# Side-chain edits to a minibinder against a Papaver Bet v I/major latex protein domain-containing protein

The target was a Bet v I/major latex protein domain-containing protein from Papaver.

Target sequence: MAQIQKLEVVHEAKCCPDKLYRMLTRDASQLSKYIPNLVESVEITATREGEVCLGTGFVWKFMPVGGPTMISKEKITAVDNKNRSITYTVMEGDFMGDFNSFNFNLDITPKSGTTDGTSLVKWSVEYEKSNEDVAEPVGILKSIELMTTEMNLHLLKQA

Starting minibinder sequence: MSRFRNGGRLYIVIEVPKDDDELFAEELEEALREAKEESPSAKLLAKSEFSDKTHRYAVLTFEI

Backbone model:
């Protein structure tokens, strides 16, 4: 069996968990409007009644800070919209040069013990490197954190 | 420690060995000083942390 590795980060956000989840899933095509410095475009296909579902396609074009634009074509391979949990599996694009498999997992929950609208945004990446010399995808996690931060700041301005 | 500037934002990334809490605290203090040196009006908007097998990271986002 190939070696699957995982990195994760939890981001505490002062925003409703449903708003955060919607912006990262069904409404993600709007990110290029709200945070154009980090997201060039997100194309979404094969939704069902306006919601993401198993097999929904995503094409992300994003710009890591300090790096060239990256393209990732992904499909949803696990989803529970009621509990704000979703997995994007990379099918094609820049990740496939260095990785045999790459998954993004998102889970958004209310922070327990508070009533102030604080959410915990958990991102994790699960991946198999194509060889031992491939760097850990820390740069990707940094880029996800920057995107999550800017998205949250944008949503707070609208509240 | 590394830093990036984009669209009125300053991002500072801290990277230290995973079990070195003292160095992590020192790097956080230094990041705050560097942000003020970059812009005296710098305001911390967000901080998040993550780690891999060997290192602990923080990402600080400032308005400048």
């Amino acid at each position: 069996m190939a070696q699957i590795q995982k990195l994760e980060v939890v981001h505490e956000a002062k925003c409703c968990p449903d708003k955060l989840y919607r912006m990262l899933t069904r409404d993600a095509s709007q990110l290029s409007k709200y945070i154009p410095n980090l997201v060039e475009s997100v194309e979404i296909t094969a939704t069902r009644e306006g919601e993401v579902c198993l097999g929904t396609g995503f094409v992300w074009k994003f710009m890591p800070v300090g790096g060239p634009t990256m393209i990732s074509k992904e499909k949803i391979t696990a989803v529970d919209n009621k509990n704000r949990s979703i997995t994007y599996t990379v099918m094609e694009g820049d990740f496939m040069g260095d990785f045999n498999s790459f998954n993004f997992n998102l889970d958004i929950t209310p922070k327990s013990g508070t009533t102030d609208g604080t959410s915990l945004v958990k991102w994790s990446v699960e991946y198999e490197k194509s060889n031992e010399d491939v760097a850990e995808p820390v740069g990707i996690l940094k880029s996800i954190e920057l995107m999550t931060t800017e998205m949250n700041l944008h949503l707070l301005k609208q509240a | 420690m590394s830093r990036f500037r984009n669209g009125g934002r300053l991002y500072i990334v801290i990277e230290v060995p995973k079990d070195d809490d003292e160095l992590f605290a020192e790097e956080l203090e230094e990041a705050l000083r560097e942000a003020k040196e970059e812009s005296p009006s710098a305001k911390l908007l967000a901080k998040s942390e993550f780690s891999d097998k060997t290192h602990r990271y923080a990402v600080l986002t400032f308005e400048i």

All structures and effects on binding described here came from computational prediction, and none was measured in a laboratory.

## V to W at position 13

With V to W at position 13, the predicted interface became neither stronger nor weaker, and the starting design remained the running best. On the binder's second strand, V13 had packed against target K142. Tryptophan kept that contact and also reached target V65 and L146, while binder D52 lost its contact with target L7. Covering more of the target at this position was not in itself enough to help.

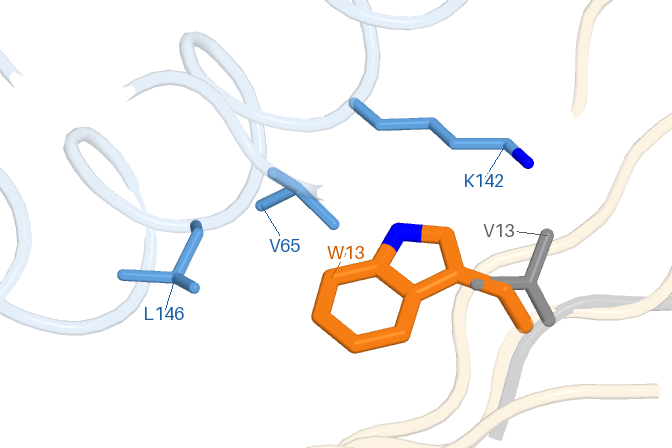
V to W at position 13, with the old side chain in gray, the new one in orange, and target V65, K142 and L146 in blue. Each close-up shows one of several predicted models, with close polar atoms joined by dashes; the description keeps to bonds found in a majority of the models.

## F to W at position 50

The variant with F to W at position 50 was predicted to associate less readily than the running best and was discarded. F50, on the binder's third strand, had rested against target V9, V138, L141 and K142, a largely nonpolar patch. With tryptophan, the binder could not be placed reliably on the target. The larger double ring may have been too bulky for a site that accommodated phenylalanine.

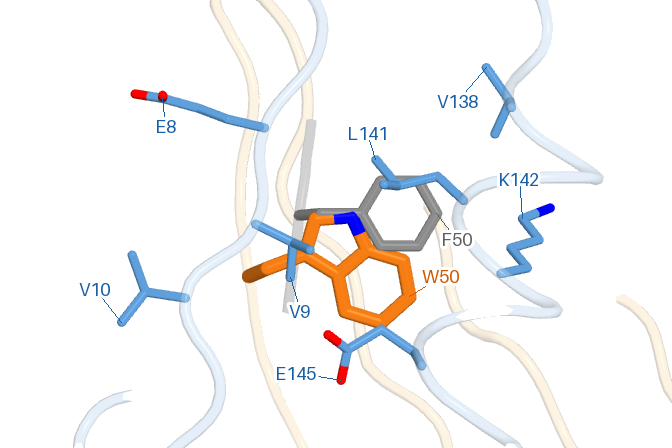
F to W at position 50, with target E8, V9, V10, V138, L141, K142 and E145.

## F to L at position 50

Upon changing F to L at position 50, the complex was expected to form less readily, so phenylalanine stayed. The modelling again gave no dependable arrangement of the two chains. Leucine is hydrophobic but smaller and lacks a flat ring, so it perhaps could not span the patch from target V9 to K142. Together with the tryptophan variant, this suggested that the site was selective for shape.

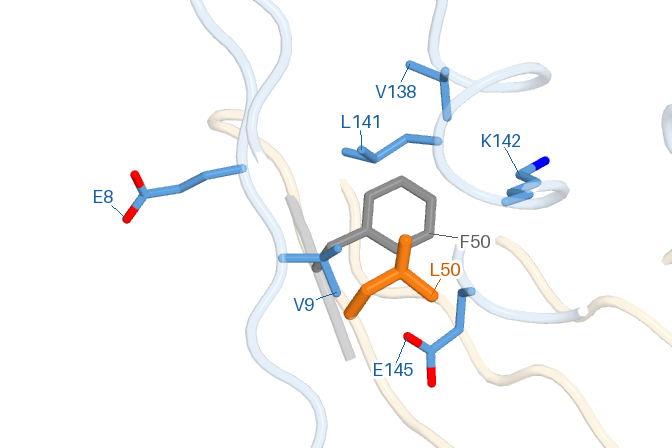
F to L at position 50, with target E8, V9, V138, L141, K142 and E145.

## L to P at position 45

With L to P at position 45 in place, the binder was predicted to bind worse, and the edit was dropped. L45, on the binder's third strand, had made a hydrophobic contact with target L153, whereas the variant's position on the target was uncertain. Proline lacks a backbone amide hydrogen and restricts backbone geometry, so it may have distorted the strand as well as removing the leucine contact.

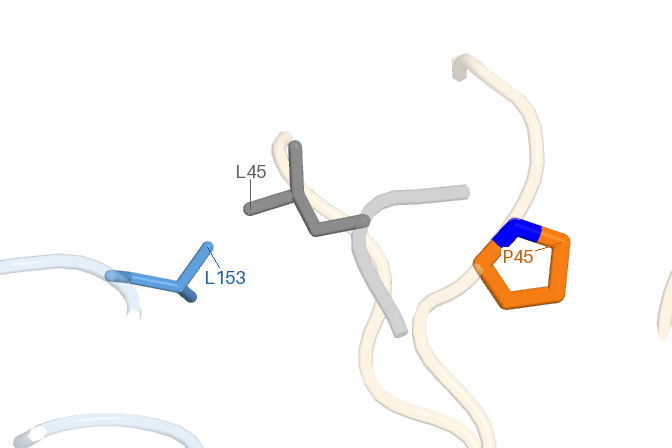
L to P at position 45, superimposed on the earlier design's pose, with target L153.

## R to H at position 9

Changing R to H at position 9 gave a stronger predicted binder, which became the running best. On the binder's second strand, R9 had packed against target E150 and formed a salt bridge with it. Histidine kept the packing, exchanged the salt bridge for a hydrogen bond and also touched target L153.

Elsewhere, binder F4 and N6 gained contacts with target I35, and N6 formed a hydrogen bond to the backbone of target Y34, while binder D52 lost its packing against target L7. The more compact side chain may have let the first strand settle closer to the target.

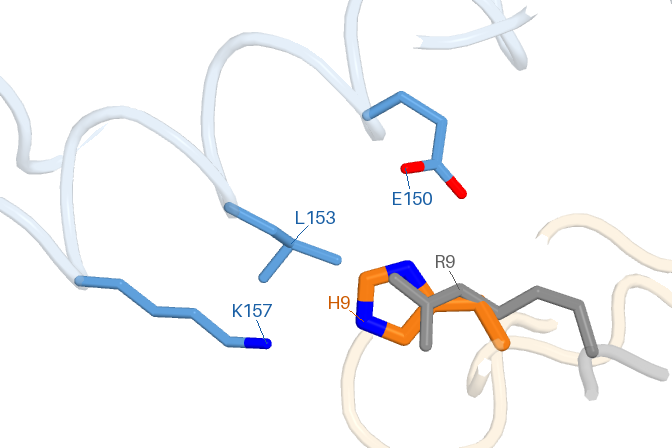
R to H at position 9, with target E150, L153 and K157.

## S to T at position 48

With S to T at position 48, the predicted interface became much stronger, and the edit was carried forward alongside H9. Both side chains, on the binder's third strand, packed against target E145 and hydrogen-bonded to it, so the contacts did not explain the large gain. One possibility is that threonine, whose branched side chain favors strands, steadied the backbone while preserving the hydroxyl group.

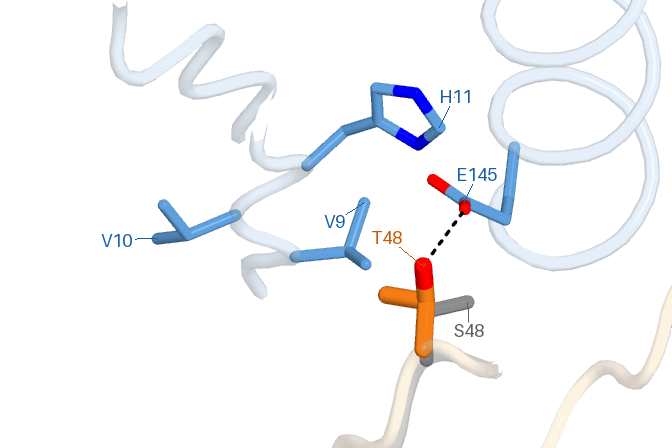
S to T at position 48, with target V9, V10, H11 and E145.

## V to I at position 59

The variant with V to I at position 59 was predicted to associate about as readily as the running best and was not kept. On the binder's fourth strand, V59 had lain against target E145 and L146. The longer isoleucine also reached target K142, but binder F4 lost touch with target L38. These small differences may have offset each other.

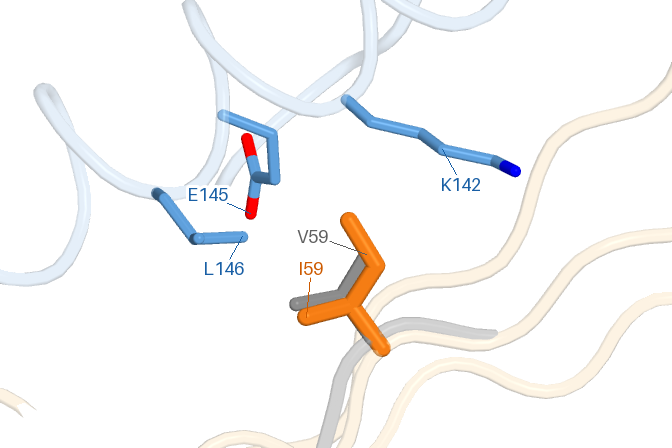
V to I at position 59, with target K142, E145 and L146.

## F to Y at position 4

Upon changing F to Y at position 4, the complex was expected to form about as readily as before, leaving the running best unchanged. F4, on the binder's first strand, had contacted target I35, N37, L38 and L146. Tyrosine kept the packing with N37 and L146 and hydrogen-bonded to the backbone of L38, while binder Y11 lost a hydrogen bond to the backbone of target E150. The new bond apparently did no more than compensate for the lost contacts.

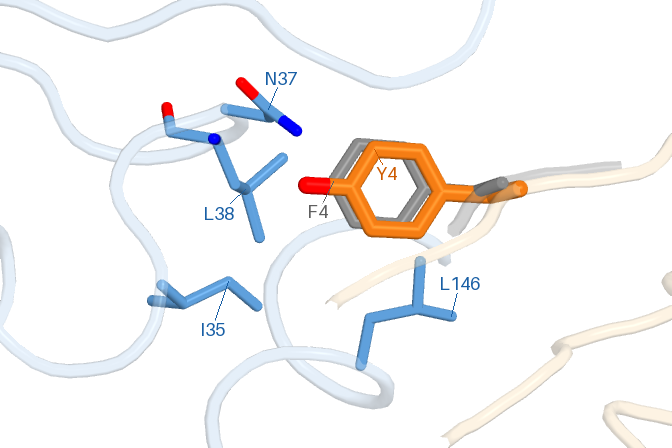
F to Y at position 4, with target I35, N37, L38 and L146.

## H to A at position 9

With H to A at position 9 in place, the binder was predicted to bind far worse, and histidine was retained. In the running best, H9 hydrogen-bonded to target E150 and leaned on target L153. The alanine variant yielded no trustworthy bound structure. Since arginine and histidine had both engaged E150, the position appeared to need a polar side chain able to reach that carboxylate.

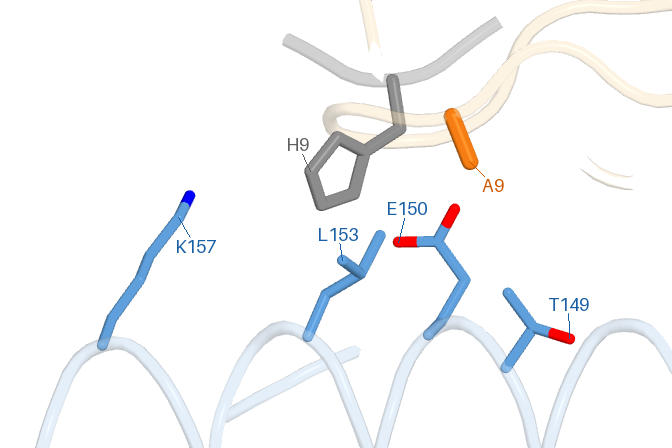
H to A at position 9, with target T149, E150, L153 and K157.

## T to V at position 61

Changing T to V at position 61 gave a much weaker predicted binder, which was set aside. On the binder's fourth strand, T61 had packed against target T149. Valine kept that contact and added target L153, while binder F50 lost its contact with target V138. The edit replaced a hydroxyl with a methyl group of similar size, and the contacts did not readily account for so large a loss, although a shift in the seating of F50 may have contributed.

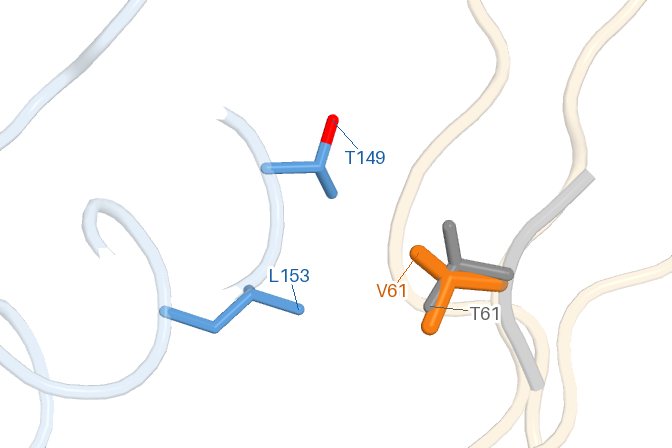
T to V at position 61, with target T149 and L153.

## F to H at position 4

With F to H at position 4, the predicted interface became neither stronger nor weaker, and F4 remained in the binder. Histidine gave up the contacts with target loop residues I35, N37 and L38, kept target L146 and gained target V65. As with tyrosine, the exact loop contacts seemed to matter little, and all three rings touched L146.

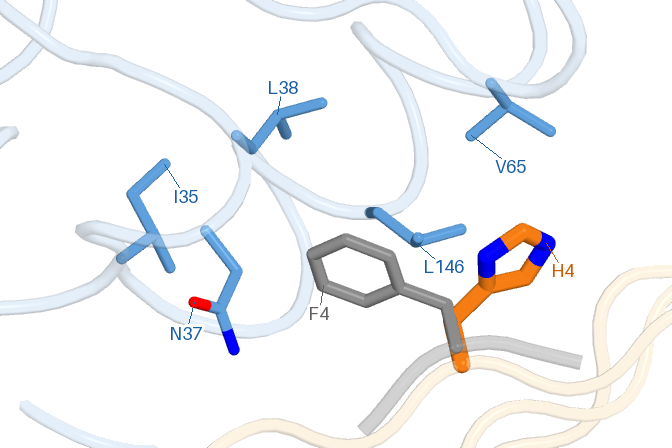
F to H at position 4, with target I35, N37, L38, V65 and L146.

## V to I at position 13

The variant with V to I at position 13 was predicted to associate more readily than the running best and replaced it, adding I13 to H9 and T48. Isoleucine preserved valine's contact with target K142 and extended to target V65. Tryptophan had also reached V65 without benefit, albeit in the starting design, so the gain probably reflected the fit of a modestly larger, branched aliphatic side chain.

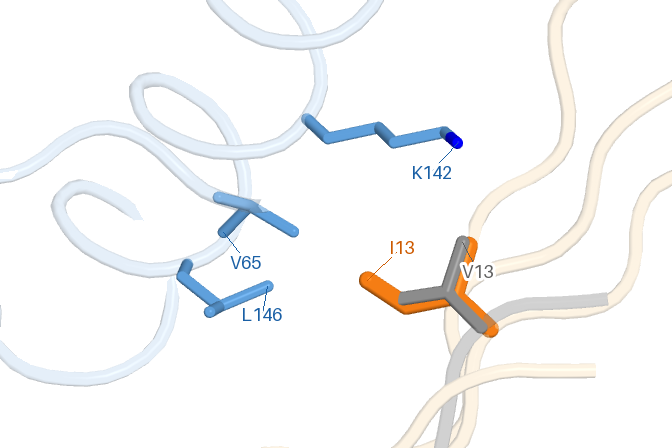
V to I at position 13, with target V65, K142 and L146.

## Y to F at position 11

Upon changing Y to F at position 11, the complex was expected to form about as readily, and the edit was not adopted. Y11, on the binder's second strand, had packed against target L146 and T149 and hydrogen-bonded to target E150. Phenylalanine lost the bond but packed against all three, suggesting that the hydroxyl was dispensable.

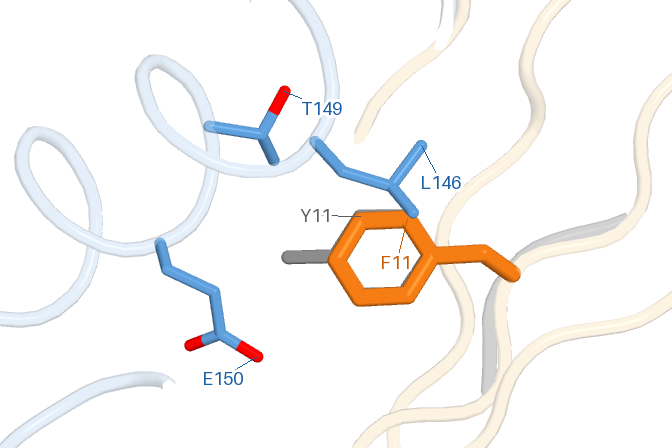
Y to F at position 11, with target L146, T149 and E150.

## Y to F at position 57

With Y to F at position 57 in place, predicted binding was about the same, and the running best stood. Either ring, on the binder's fourth strand, rested against target V138 and K142, and in the variant binder D52 also packed against V138. This hydroxyl, too, appeared to contribute little.

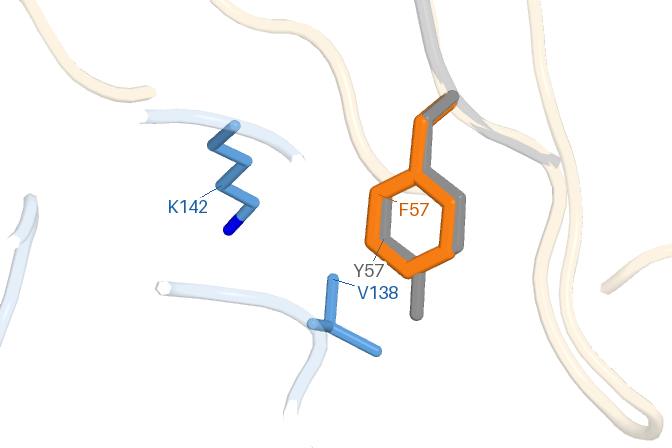
Y to F at position 57, with target V138 and K142.

## D to S at position 52

Changing D to S at position 52 gave a variant predicted to bind much like the running best, so aspartate was kept. D52, in a binder loop, had only grazed target L7 and V138. Serine formed a hydrogen bond to target E136, while the salt bridge between binder E15 and target K142 disappeared. One polar interaction may simply have been traded for another.

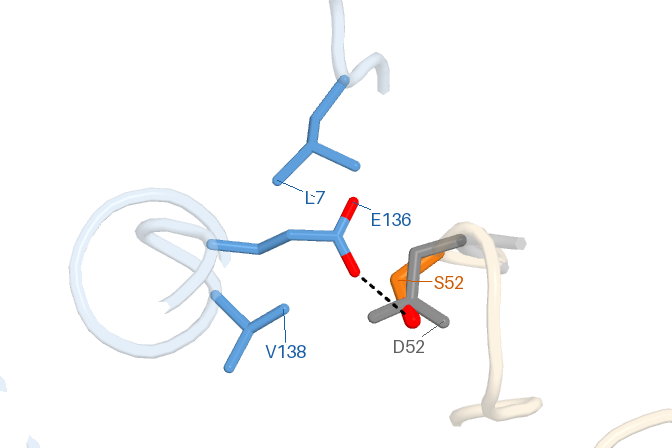
D to S at position 52, with target L7, E136 and V138.

## I to H at position 13

With I to H at position 13, the predicted interface became much weaker, and the edit was rejected. Histidine touched target V65 and K142 just as isoleucine had, so the contacts alone offered no explanation. Because the larger tryptophan had been tolerated earlier, polarity was a likelier cause than bulk: histidine may have been a poor partner for valine and the hydrocarbon portion of lysine.

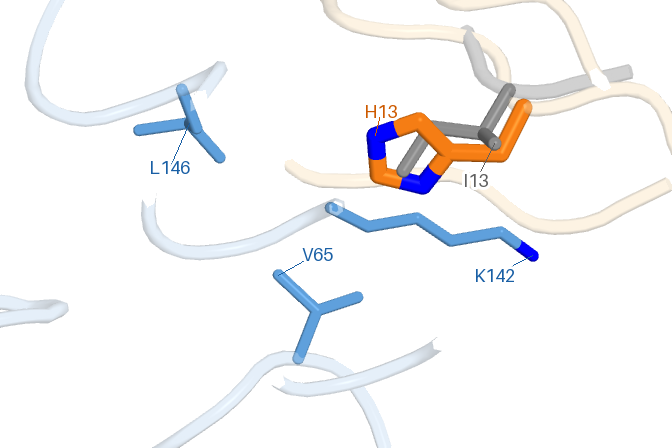
I to H at position 13, with target V65, K142 and L146.

## The final design and the target's preferences

The overall best design combined R to H at position 9, S to T at position 48 and V to I at position 13, and was predicted to bind far better than the starting design.

Final sequence: MSRFRNGGHLYIIIEVPKDDDELFAEELEEALREAKEESPSAKLLAKTEFSDKTHRYAVLTFEI

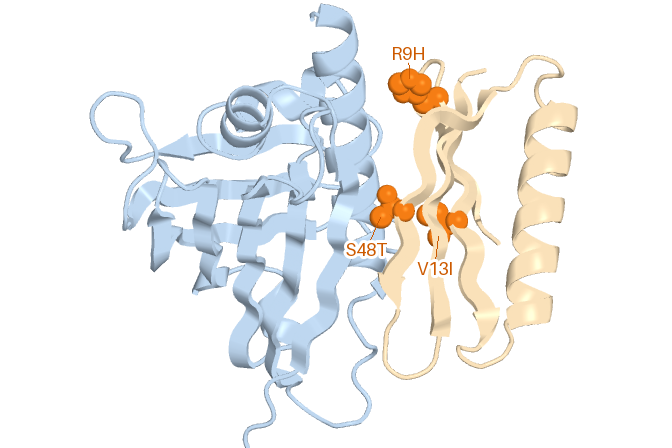
The final complex, with the target in pale blue, the binder in pale orange and the side chains that differ from the start as orange spheres.

The predictions favored a binder that laid its strands across the target's helical surface from V138 to L153, with binder positions 9, 13, 48, 50 and 61 appearing to carry the interface. The target's glutamates were best met by compact hydrogen-bonding side chains: histidine at position 9 for E150 and threonine at position 48 for E145. Its nonpolar surfaces favored closely fitting hydrophobic ones: isoleucine at position 13 against V65 and K142, and phenylalanine at position 50 against V9, V138, L141 and K142. Threonine was preferred to valine at position 61, opposite target T149.

The predictions argued against alanine at binder position 9, histidine at 13, tryptophan or leucine at 50, valine at 61, and proline in the strand at 45, where leucine met target L153. Binder positions 4, 11 and 57 accepted the other rings tried, and positions 52 and 59 tolerated modest edits without gain. Overall, the predictions favored suitable shape and polarity at the sensitive positions over simply adding contacts.